The target was a phage protein: MAYSYEVVRPFVDAEDNKPYEVGDIYPTDITDERITQLLHADNRYNKQYIKLVVDSKNTKAELIEIAHKHGIEVSENDTKADILDTLEG

The starting antibody Fv, numbered sequentially along each chain, was: VH: QVQLVQSGAEVKKPGASVKVSCKASGYTSTDVDDHWVRQAPGQGLEWMGYIQNKPPIIEYNQKFKDRVTMTRDTSTSTVYMELSSLRSEDTAVYYCARYDTSDPSFSYWGQGTLVTVSS VL: DVVMTQSPLSLPVTLGQPASISCRSSQSLLDSKGDTLLHWFQQRPGQSPRRLIYKVSNRSSGVPDRFSGSGSGTDFTLKISRVEAEDVGVYYCSQDLEVPVTFGGGTKVEIK

A model of the two together, with the target as the first chain:
Amino acid sequence: MAYSYEVVRPFVDAEDNKPYEVGDIYPTDITDERITQLLHADNRYNKQYIKLVVDSKNTKAELIEIAHKHGIEVSENDTKADILDTLEG
Amino acid sequence: QVQLVQSGAEVKKPGASVKVSCKASGYTSTDVDDHWVRQAPGQGLEWMGYIQNKPPIIEYNQKFKDRVTMTRDTSTSTVYMELSSLRSEDTAVYYCARYDTSDPSFSYWGQGTLVTVSS
Amino acid sequence: DVVMTQSPLSLPVTLGQPASISCRSSQSLLDSKGDTLLHWFQQRPGQSPRRLIYKVSNRSSGVPDRFSGSGSGTDFTLKISRVEAEDVGVYYCSQDLEVPVTFGGGTKVEIK
């Protein structure tokens, strides 16, 4: 299962004061709450800070697992290409 | 009642650094944003950056991003702003401000800290 | 950066009379939730700023009802219905829709 996060809005992580610039890779070992805050813009200013990056080297089953981890709705009846398009949004 | 109390006035030479503290007393909501704003003598207000608590992130005014560091110590209810490579144009009163994001009718400002940069 | 332009720069007023301060933003301040992120601050002589009005028209806690805010789009107004001696100071508009947060240049209210 291969995915990464790419920074789309500059910020400093307040936990360790580490700066992130647009295009940087953000760590994947984060909580569901942090995913909601940074990826899904569930924050005070409704800003997206990271985006999900996936590719076609994942199997369809892996893409479905990635979608479920990130709270993104997909169907087992969707094609692999459709799931990729949904995840890359 | 919430009060923000800042550290005392400082006199610095060009090239030095200064670290200003801002201690919150009273009730502290977990849904707050802490800002730093400065005011040069006879001038208006200039925003330097903030620390959001939810999400826990910091954004700086790009003008200062290479010289400013903001940190929070939750155990002492204190936020800090450190400005390095000081210049004479950094002479200003530095304010901390706290905005309650769960009840926006409440906001608080510190008393200000005068930082004077002179040779 | 979003530019905030205030007028007038200086506003001498007679005690008990109304005062009106204008603020214009270089872009709309409407956010994705339908809120307009325009705020007003007061700085009395020798004191820290305090927020008077948030999101165009909402008074902060403890702010007298003689202060009111209005406006939409890019044009906003702060009004004091009857100026009191304690209202002397500099008034700033501000936006926090975009980083950096920016302030207007200020309007100095004085009693004449």
């Amino acid at each position: 299962m291969a995915y990464s996060y790419e920074v789309v809005r500059p910020f400093v992580d307040a936990e360790d004061n580490k700066p992130y610039e647009v295009g940087d890779i953000y760590p994947t070992d984060i909580t569901d709450e942090r995913i909601t805050q940074l990826l899904h813009a569930d924050n005070r200013y409704n800003k997206q800070y990271i985006k999900l990056v996936v590719d076609s080297k994942n199997t369809k089953a892996e893409l479905i697992e990635i979608a479920h981890k990130h709270g993104i709705e997909v169907s087992e009846n969707d094609t692999k290409a459709d799931i990729l398009d949904t995840l890359e949004g | 009642q919430v009060q923000l109390v800042q550290s005392g006035a400082e006199v610095k030479k060009p090239g030095a650094s200064v670290k200003v503290s801002c201690k919150a007393s009273g009730y502290t909501s977990t849904d707050v944003d802490d800002h730093w704003v400065r005011q040069a003598p006879g001038q208006g207000l200039e925003w330097m950056g903030y620390i959001q608590n939810k999400p826990p992130i910091i954004e700086y005014n790009q003008k200062f991003k290479d010289r400013v560091t903001m940190t929070r110590d939750t155990s002492t209810s204190t936020v800090y702003m450190e400005l390095s490579s000081l210049r004479s144009e950094d002479t200003a009163v530095y304010y901390c401000a706290r905005y309650d994001t769960s009840d926006p009718s409440f906001s608080y400002w510190g008393q200000g800290t005068l930082v004077t940069v002179s040779s | 950066d979003v530019v905030m332009t205030q007028s007038p720069l200086s506003l001498p007023v007679t005690l008990g009379q109304p005062a009106s301060i204008s603020c214009r933003s270089s872009q709309s301040l409407l956010d994705s939730k339908g809120d307009t992120l325009l705020h007003w601050f007061q700085q009395r002589p020798g004191q820290s700023p305090r927020r008077l009005i948030y999101k165009v028209s909402n008074r902060s806690s403890g702010v007298p009802d003689r202060f009111s805010g209005s406006g939409s789009g890019t044009d906003f107004t702060l009004k004091i219905s009857r100026v009191e001696a304690e209202d002397v100071g500099v008034y700033y508009c501000s936006q926090d829709l975009e980083v950096p947060v920016t302030f207007g240049g200020g309007t100095k209210v004085e009693i004449k």

All structures and binding effects were predicted by computation, and none was measured.

## Mutant 1

Heavy-chain CDR-H2 received leucine in place of Gln52, which touched target Tyr45, and alanine in place of Pro56, which met target Ala14 and Arg34. Predicted recognition was far better, and this became the working design. Leu52 reached target Arg44 as well as Tyr45, Ala56 kept the backbone hydrogen bonds, and heavy-chain Lys54 paired with target Asp42. Broader nonpolar contact may have helped, although neither replacement was tested alone.

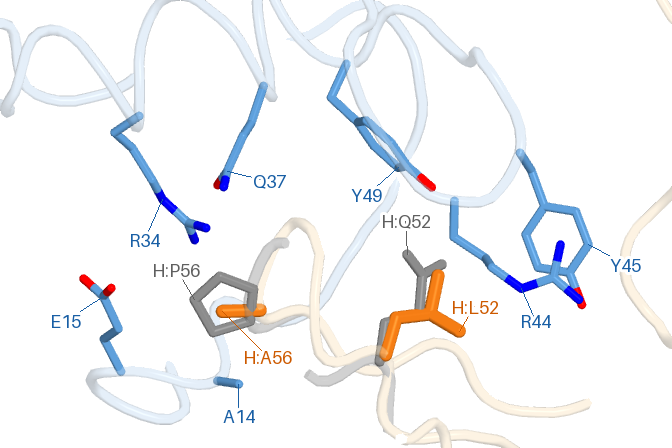
Heavy-chain Leu52 and Ala56 (orange, with the old side chains gray) near target Ala14, Arg34, Arg44 and Tyr45 (blue). Only one of the repeated predictions is pictured each time, with dashes for its possible hydrogen bonds; the text goes by what most predictions agree on, which may be fewer bonds.

## Mutant 2

The heavy chain took methionine in place of His35, which grazed target Tyr45, and tyrosine in place of Leu52, which lay against target Arg44 and Tyr45. Predicted binding weakened greatly relative to the working design. Met35 made no lasting contact and Tyr52 held only Tyr45, suggesting that a ring fitted poorly here.

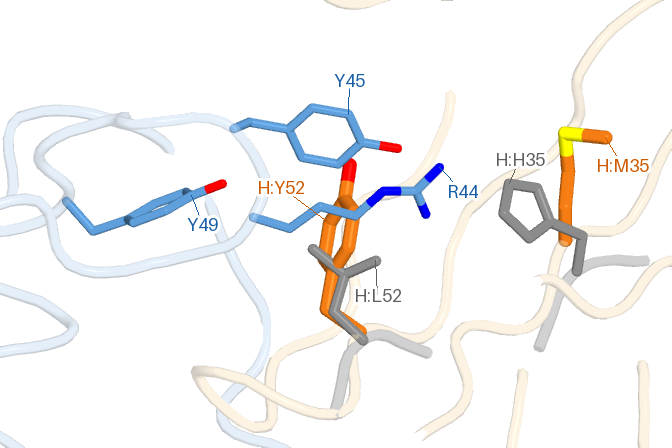
Heavy-chain Tyr52 and Met35 with target Arg44 and Tyr45.

## Mutant 3

The light chain took glutamate in place of Asp35, which had no lasting contact, and isoleucine in place of Val99, which brushed target Arg9. The antibody was expected to bind about as before, and neither replacement was kept. Neither new residue engaged the target steadily, which probably explained the tolerance.

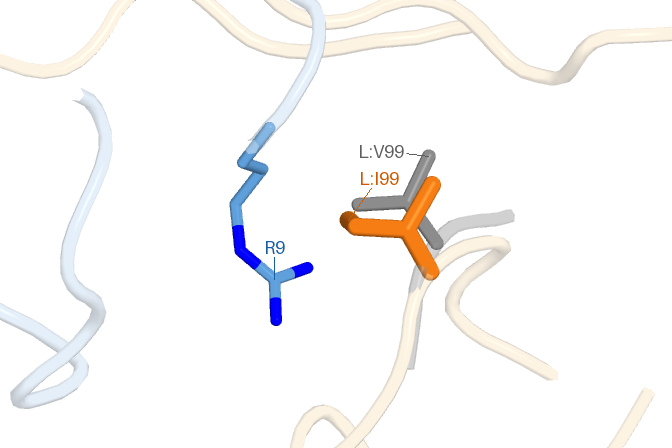
Light-chain Ile99 with target Arg9.

## Mutant 4

Leucine stood in place of heavy-chain Pro55, which nestled among target Gln37, Leu38, Asn43 and Tyr49, and asparagine in place of light-chain Asp31, which skimmed target Asn46. Calculations indicated that the pair disfavored complex formation. Asn31 kept its glancing contact, but Leu55 lost Leu38 and Tyr49, perhaps fitting less snugly than the compact ring.

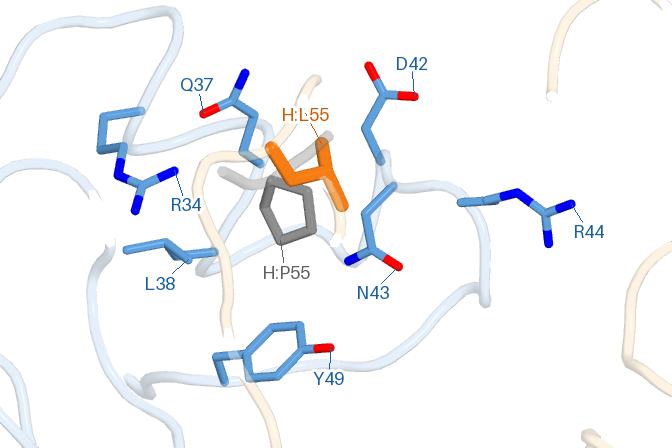
Heavy-chain Leu55 with target Gln37, Leu38, Asn43 and Tyr49.

## Mutant 5

Methionine stood in place of heavy-chain Ala56, whose backbone bonded to target Ala14 and Arg34, and phenylalanine in place of light-chain Asp96, which hydrogen-bonded to target Tyr45. Applied to the working design, they strongly disfavored modelled binding. Met56 added packing against Ala14, while Phe96 touched Tyr45 without the hydrogen bond. Heavy-chain Glu59 also lost target Arg9, so polar losses may have outweighed the added packing.

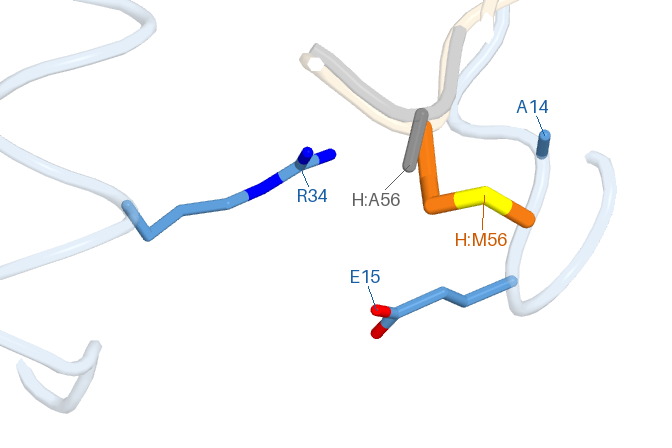
Heavy-chain Met56 with target Ala14, Glu15 and Arg34.

## Mutant 6

This mutant carried threonine in place of heavy-chain Leu52, which spanned target Arg44 and Tyr45, and glycine in place of light-chain Ser32, which grazed target Asn46. Predicted recognition was poorer. The shorter Thr52 reached only Tyr45, and heavy-chain Asp33 lost its salt bridge to Arg44, suggesting a loosened hold on that arginine.

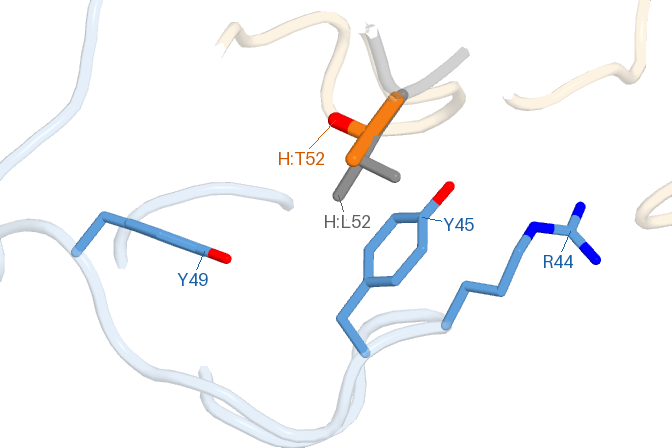
Heavy-chain Thr52 with target Arg44 and Tyr45.

## Mutant 7

The heavy chain took asparagine in place of Tyr50, which rested against target Tyr45, and alanine in place of Pro55, which touched target Gln37, Leu38, Asn43 and Tyr49. The prediction was for weakened binding. Asn50 hydrogen-bonded to Tyr45, but Ala55 retained packing only with Gln37. The new bond apparently did not repay the lost surface.

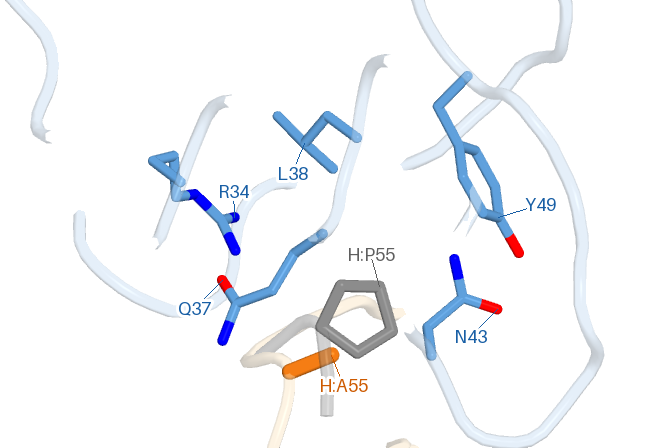
Heavy-chain Ala55 with target Gln37, Leu38, Asn43 and Tyr49.

## Mutant 8

The heavy chain received phenylalanine in place of Leu52, beside target Arg44 and Tyr45, and threonine in place of Ile58, which covered target Val12 and Ala14. The antibody was expected to bind far less readily. Phe52 kept both partners, whereas Thr58 retained only its backbone bond to Val12. Uncovering that nonpolar patch probably contributed.

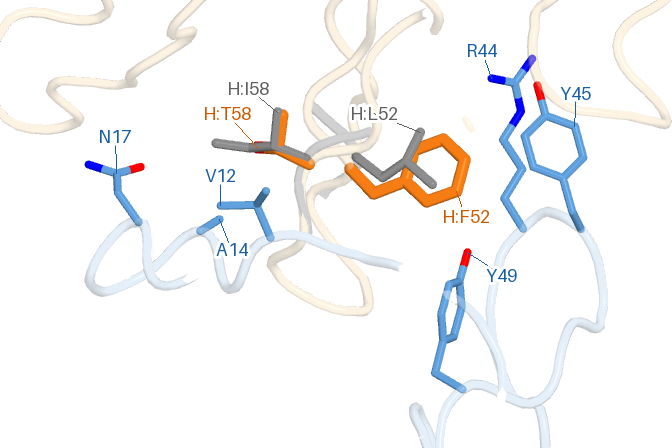
Heavy-chain Phe52 and Thr58 with target Val12, Ala14, Arg44 and Tyr45.

## Mutant 9

The heavy chain took serine in place of Pro55, seated among target Gln37, Leu38, Asn43 and Tyr49, and leucine in place of Glu59, which bonded to target Arg9 and Tyr49. Calculations indicated that this favored complex formation, and it became the working design. Ser55 still touched Gln37 and Asn43, Leu59 met target Phe11, and heavy-chain Ile57 reached Leu38. New nonpolar contacts may have offset the lost bonds.

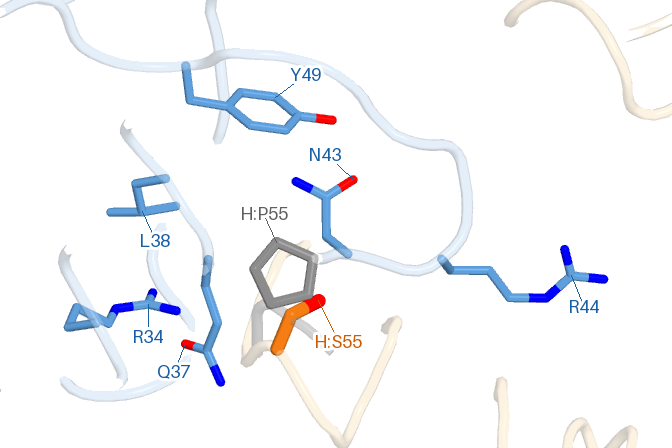
Heavy-chain Ser55 with target Arg34, Gln37 and Asn43.

## Mutant 10

Lysine stood in place of heavy-chain Ser55, beside target Gln37 and Asn43, and glutamate in place of light-chain Asp96, the partner of target Tyr45. Applied to the working design, they strongly disfavored predicted binding. Lys55 kept only a backbone bond to target Arg34, and Glu96 traded Tyr45 for a salt bridge with target Arg44. Either side chain may have been too long.

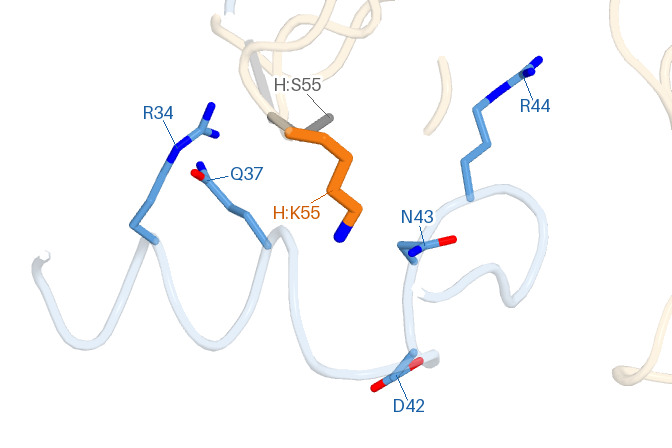
Heavy-chain Lys55 with target Arg34, Gln37 and Asn43.

## Mutant 11

This mutant carried methionine in place of heavy-chain Ile58, which covered target Val12 and Ala14, and asparagine in place of light-chain Asp96, bonded to target Tyr45. Modelled recognition was poorer. Both residues preserved their predecessors' contacts, leaving the decline unexplained.

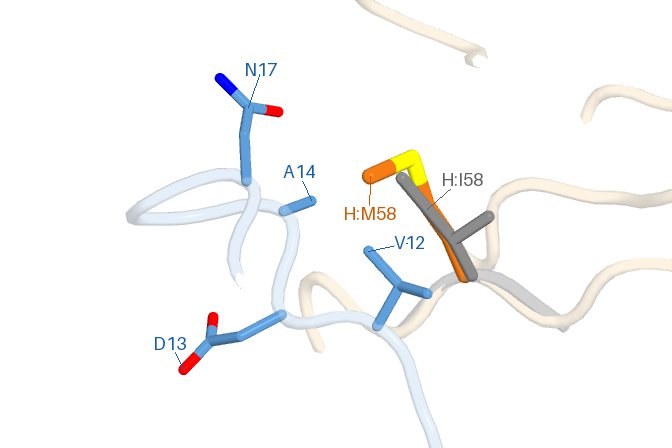
Heavy-chain Met58 with target Val12 and Ala14.

## Mutant 12

The heavy chain took serine in place of Asp33, the CDR-H1 salt-bridge partner of target Arg44, and again methionine in place of Ile58, over target Val12 and Ala14. Predicted binding weakened greatly, and no reliable arrangement of the complex emerged. Since the preceding mutant also carried Met58 and suffered less, losing the charge of Asp33 plausibly mattered.

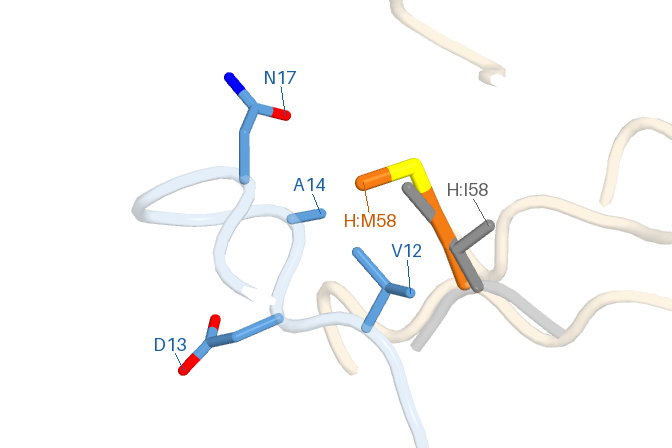
Heavy-chain Met58 with target Val12, Asp13, Ala14 and Asn17.

## Mutant 13

Two neighbors of target Tyr45 changed, with tryptophan in place of heavy-chain Tyr50 and tyrosine in place of light-chain Leu37. The antibody was expected to bind far less readily. Trp50 stayed against Tyr45, but Tyr37 left it and only brushed target Arg44. The larger side chains may have crowded this site.

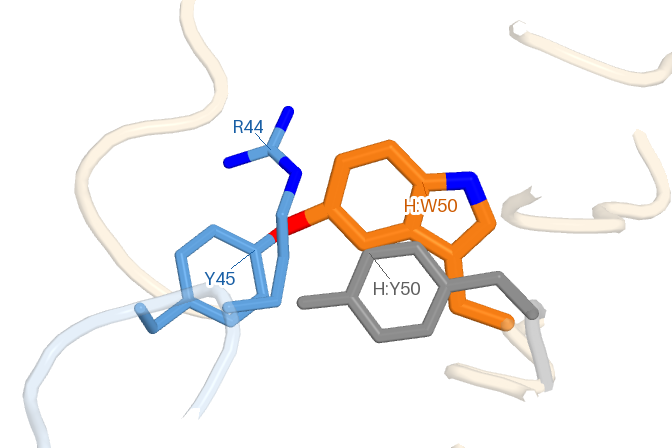
Heavy-chain Trp50 with target Arg44 and Tyr45.

## Mutant 14

The heavy chain received glutamine in place of Asp33, paired with target Arg44, and serine in place of Ala56, whose neighbors now included target Glu15. Calculations indicated that this strongly disfavored complex formation. Gln33 hydrogen-bonded to Arg44 and Ser56 to Glu15, but these bonds seemingly could not substitute for the salt bridge.

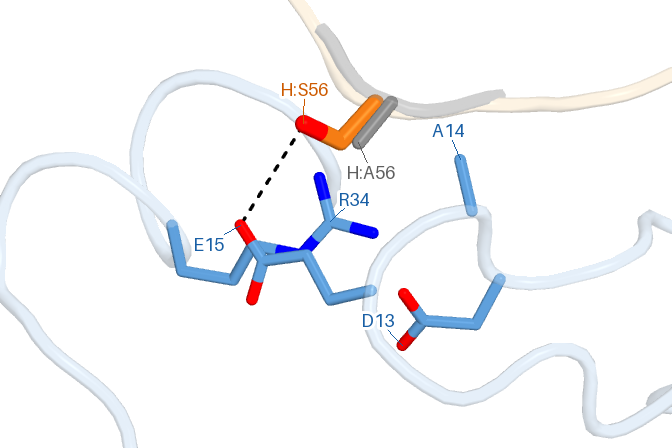
Heavy-chain Ser56 with target Ala14, Glu15 and Arg34.

## Mutant 15

The heavy chain took lysine in place of Ile57, which touched target Leu38, Asn43 and Tyr49, and leucine in place of Ile58, over target Val12 and Ala14. Applied to the working design, they strongly disfavored computed binding. The complex could not be modelled reliably, although a charge among largely nonpolar neighbors was a plausible cause.

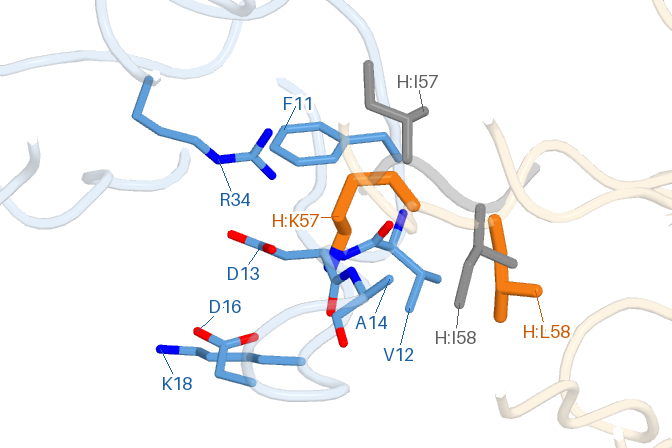
Heavy-chain Lys57 and Leu58, overlaid on the working design's pose, with target Phe11, Val12 and Ala14.

## Mutant 16

The heavy chain received arginine in place of Asp33, opposite target Arg44, and aspartate in place of Ala56, against target Glu15. Predicted recognition was far poorer. Arg33 left Arg44 for target Tyr45, and Asp56 sat close to the negative Glu15. Repulsion between like charges probably acted at both sites.

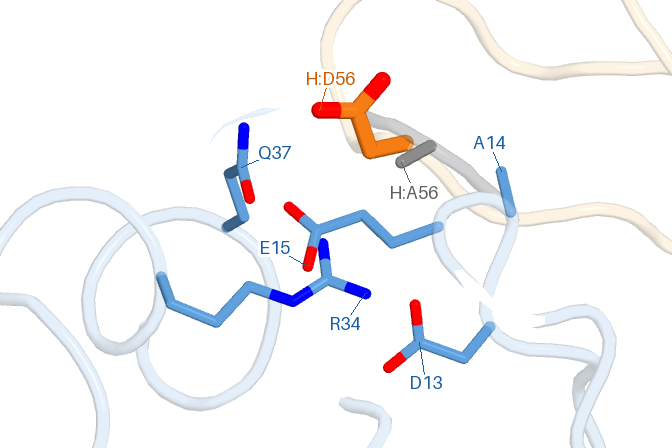
Heavy-chain Asp56 with target Ala14, Glu15 and Arg34.

## Mutant 17

The heavy chain took glutamate in place of Leu59, which touched target Phe11, and tyrosine in place of CDR-H3 Thr101, which touched target Arg44. Predicted binding improved, and this became the working design. Glu59 recovered its salt bridge to target Arg9 and hydrogen bond to target Tyr49. Tyr101 lay against Arg44, which gained a salt bridge from heavy-chain Asp31. An aromatic face suits arginine's flat cationic group, but either replacement could have supplied the gain.

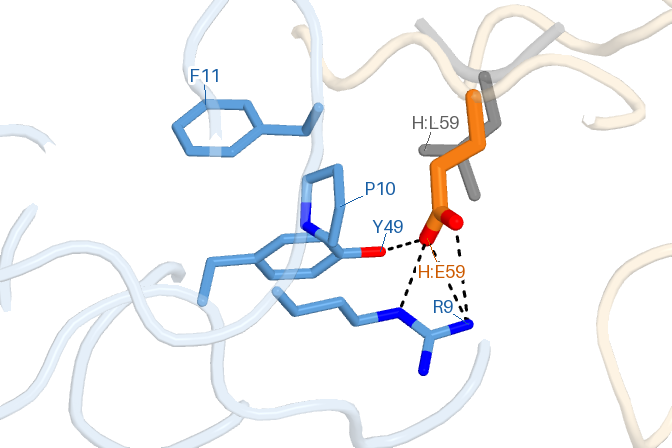
Heavy-chain Glu59 with target Arg9, Phe11 and Tyr49.

## Mutant 18

The heavy chain received tyrosine in place of Ile57, among target Phe11, Leu38, Asn43 and Tyr49, and phenylalanine in place of Ile58, over target Val12 and Ala14. The antibody was expected to bind far less readily. No dependable pose emerged, so overcrowding by the rings remained a conjecture.

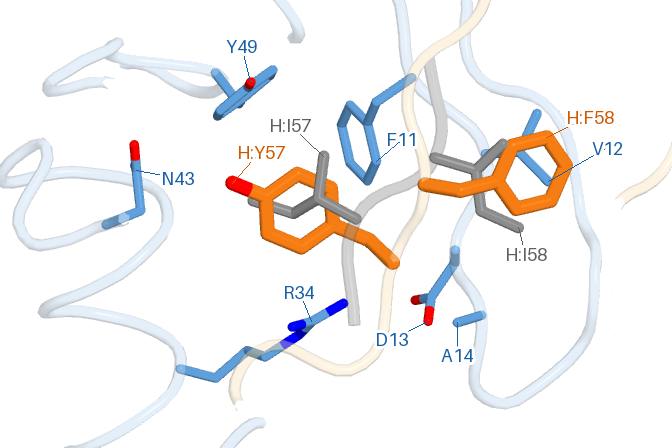
Heavy-chain Tyr57 and Phe58 with target Phe11, Val12, Ala14 and Tyr49.

## What the predictions favored

Mutant 17 was the best design, with far better predicted binding than the starting antibody: VH: QVQLVQSGAEVKKPGASVKVSCKASGYTSTDVDDHWVRQAPGQGLEWMGYILNKSAIIEYNQKFKDRVTMTRDTSTSTVYMELSSLRSEDTAVYYCARYDYSDPSFSYWGQGTLVTVSS VL: DVVMTQSPLSLPVTLGQPASISCRSSQSLLDSKGDTLLHWFQQRPGQSPRRLIYKVSNRSSGVPDRFSGSGSGTDFTLKISRVEAEDVGVYYCSQDLEVPVTFGGGTKVEIK

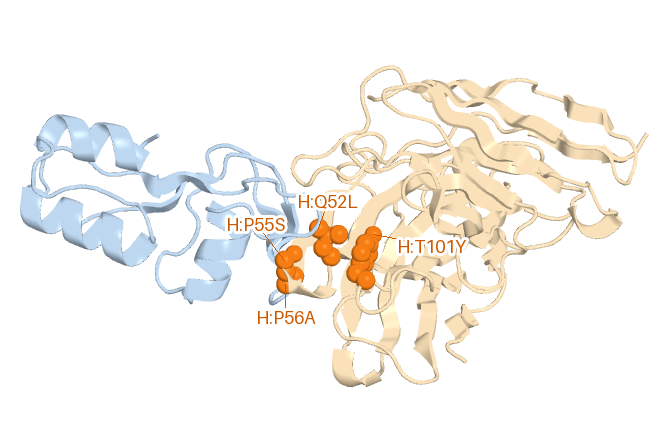
The final complex, with the target pale blue, the antibody pale orange, and heavy-chain Leu52, Ser55, Ala56 and Tyr101 as orange spheres.

Because replacements came in pairs, preferences at single positions remained inferences. Around target Arg44, the predictions favored negative charge at heavy-chain position 33, supported by heavy-chain Asp31, Leu52 and Tyr101. Around target Tyr45, they favored packing from heavy-chain Tyr50 and Leu52 and light-chain Leu37, with a hydrogen bond from light-chain Asp96.

Along heavy-chain CDR-H2, they favored the small Ser55 and Ala56, isoleucines at 57 and 58 for the target's nonpolar surface, and backbone bonds to target Val12, Ala14 and Arg34. Heavy-chain position 59 accommodated glutamate or leucine. In the same chain, the predictions argued against neutralizing or reversing Asp33, rings at 52, 57 or 58, long side chains at 55 or 56, and an acid facing target Glu15.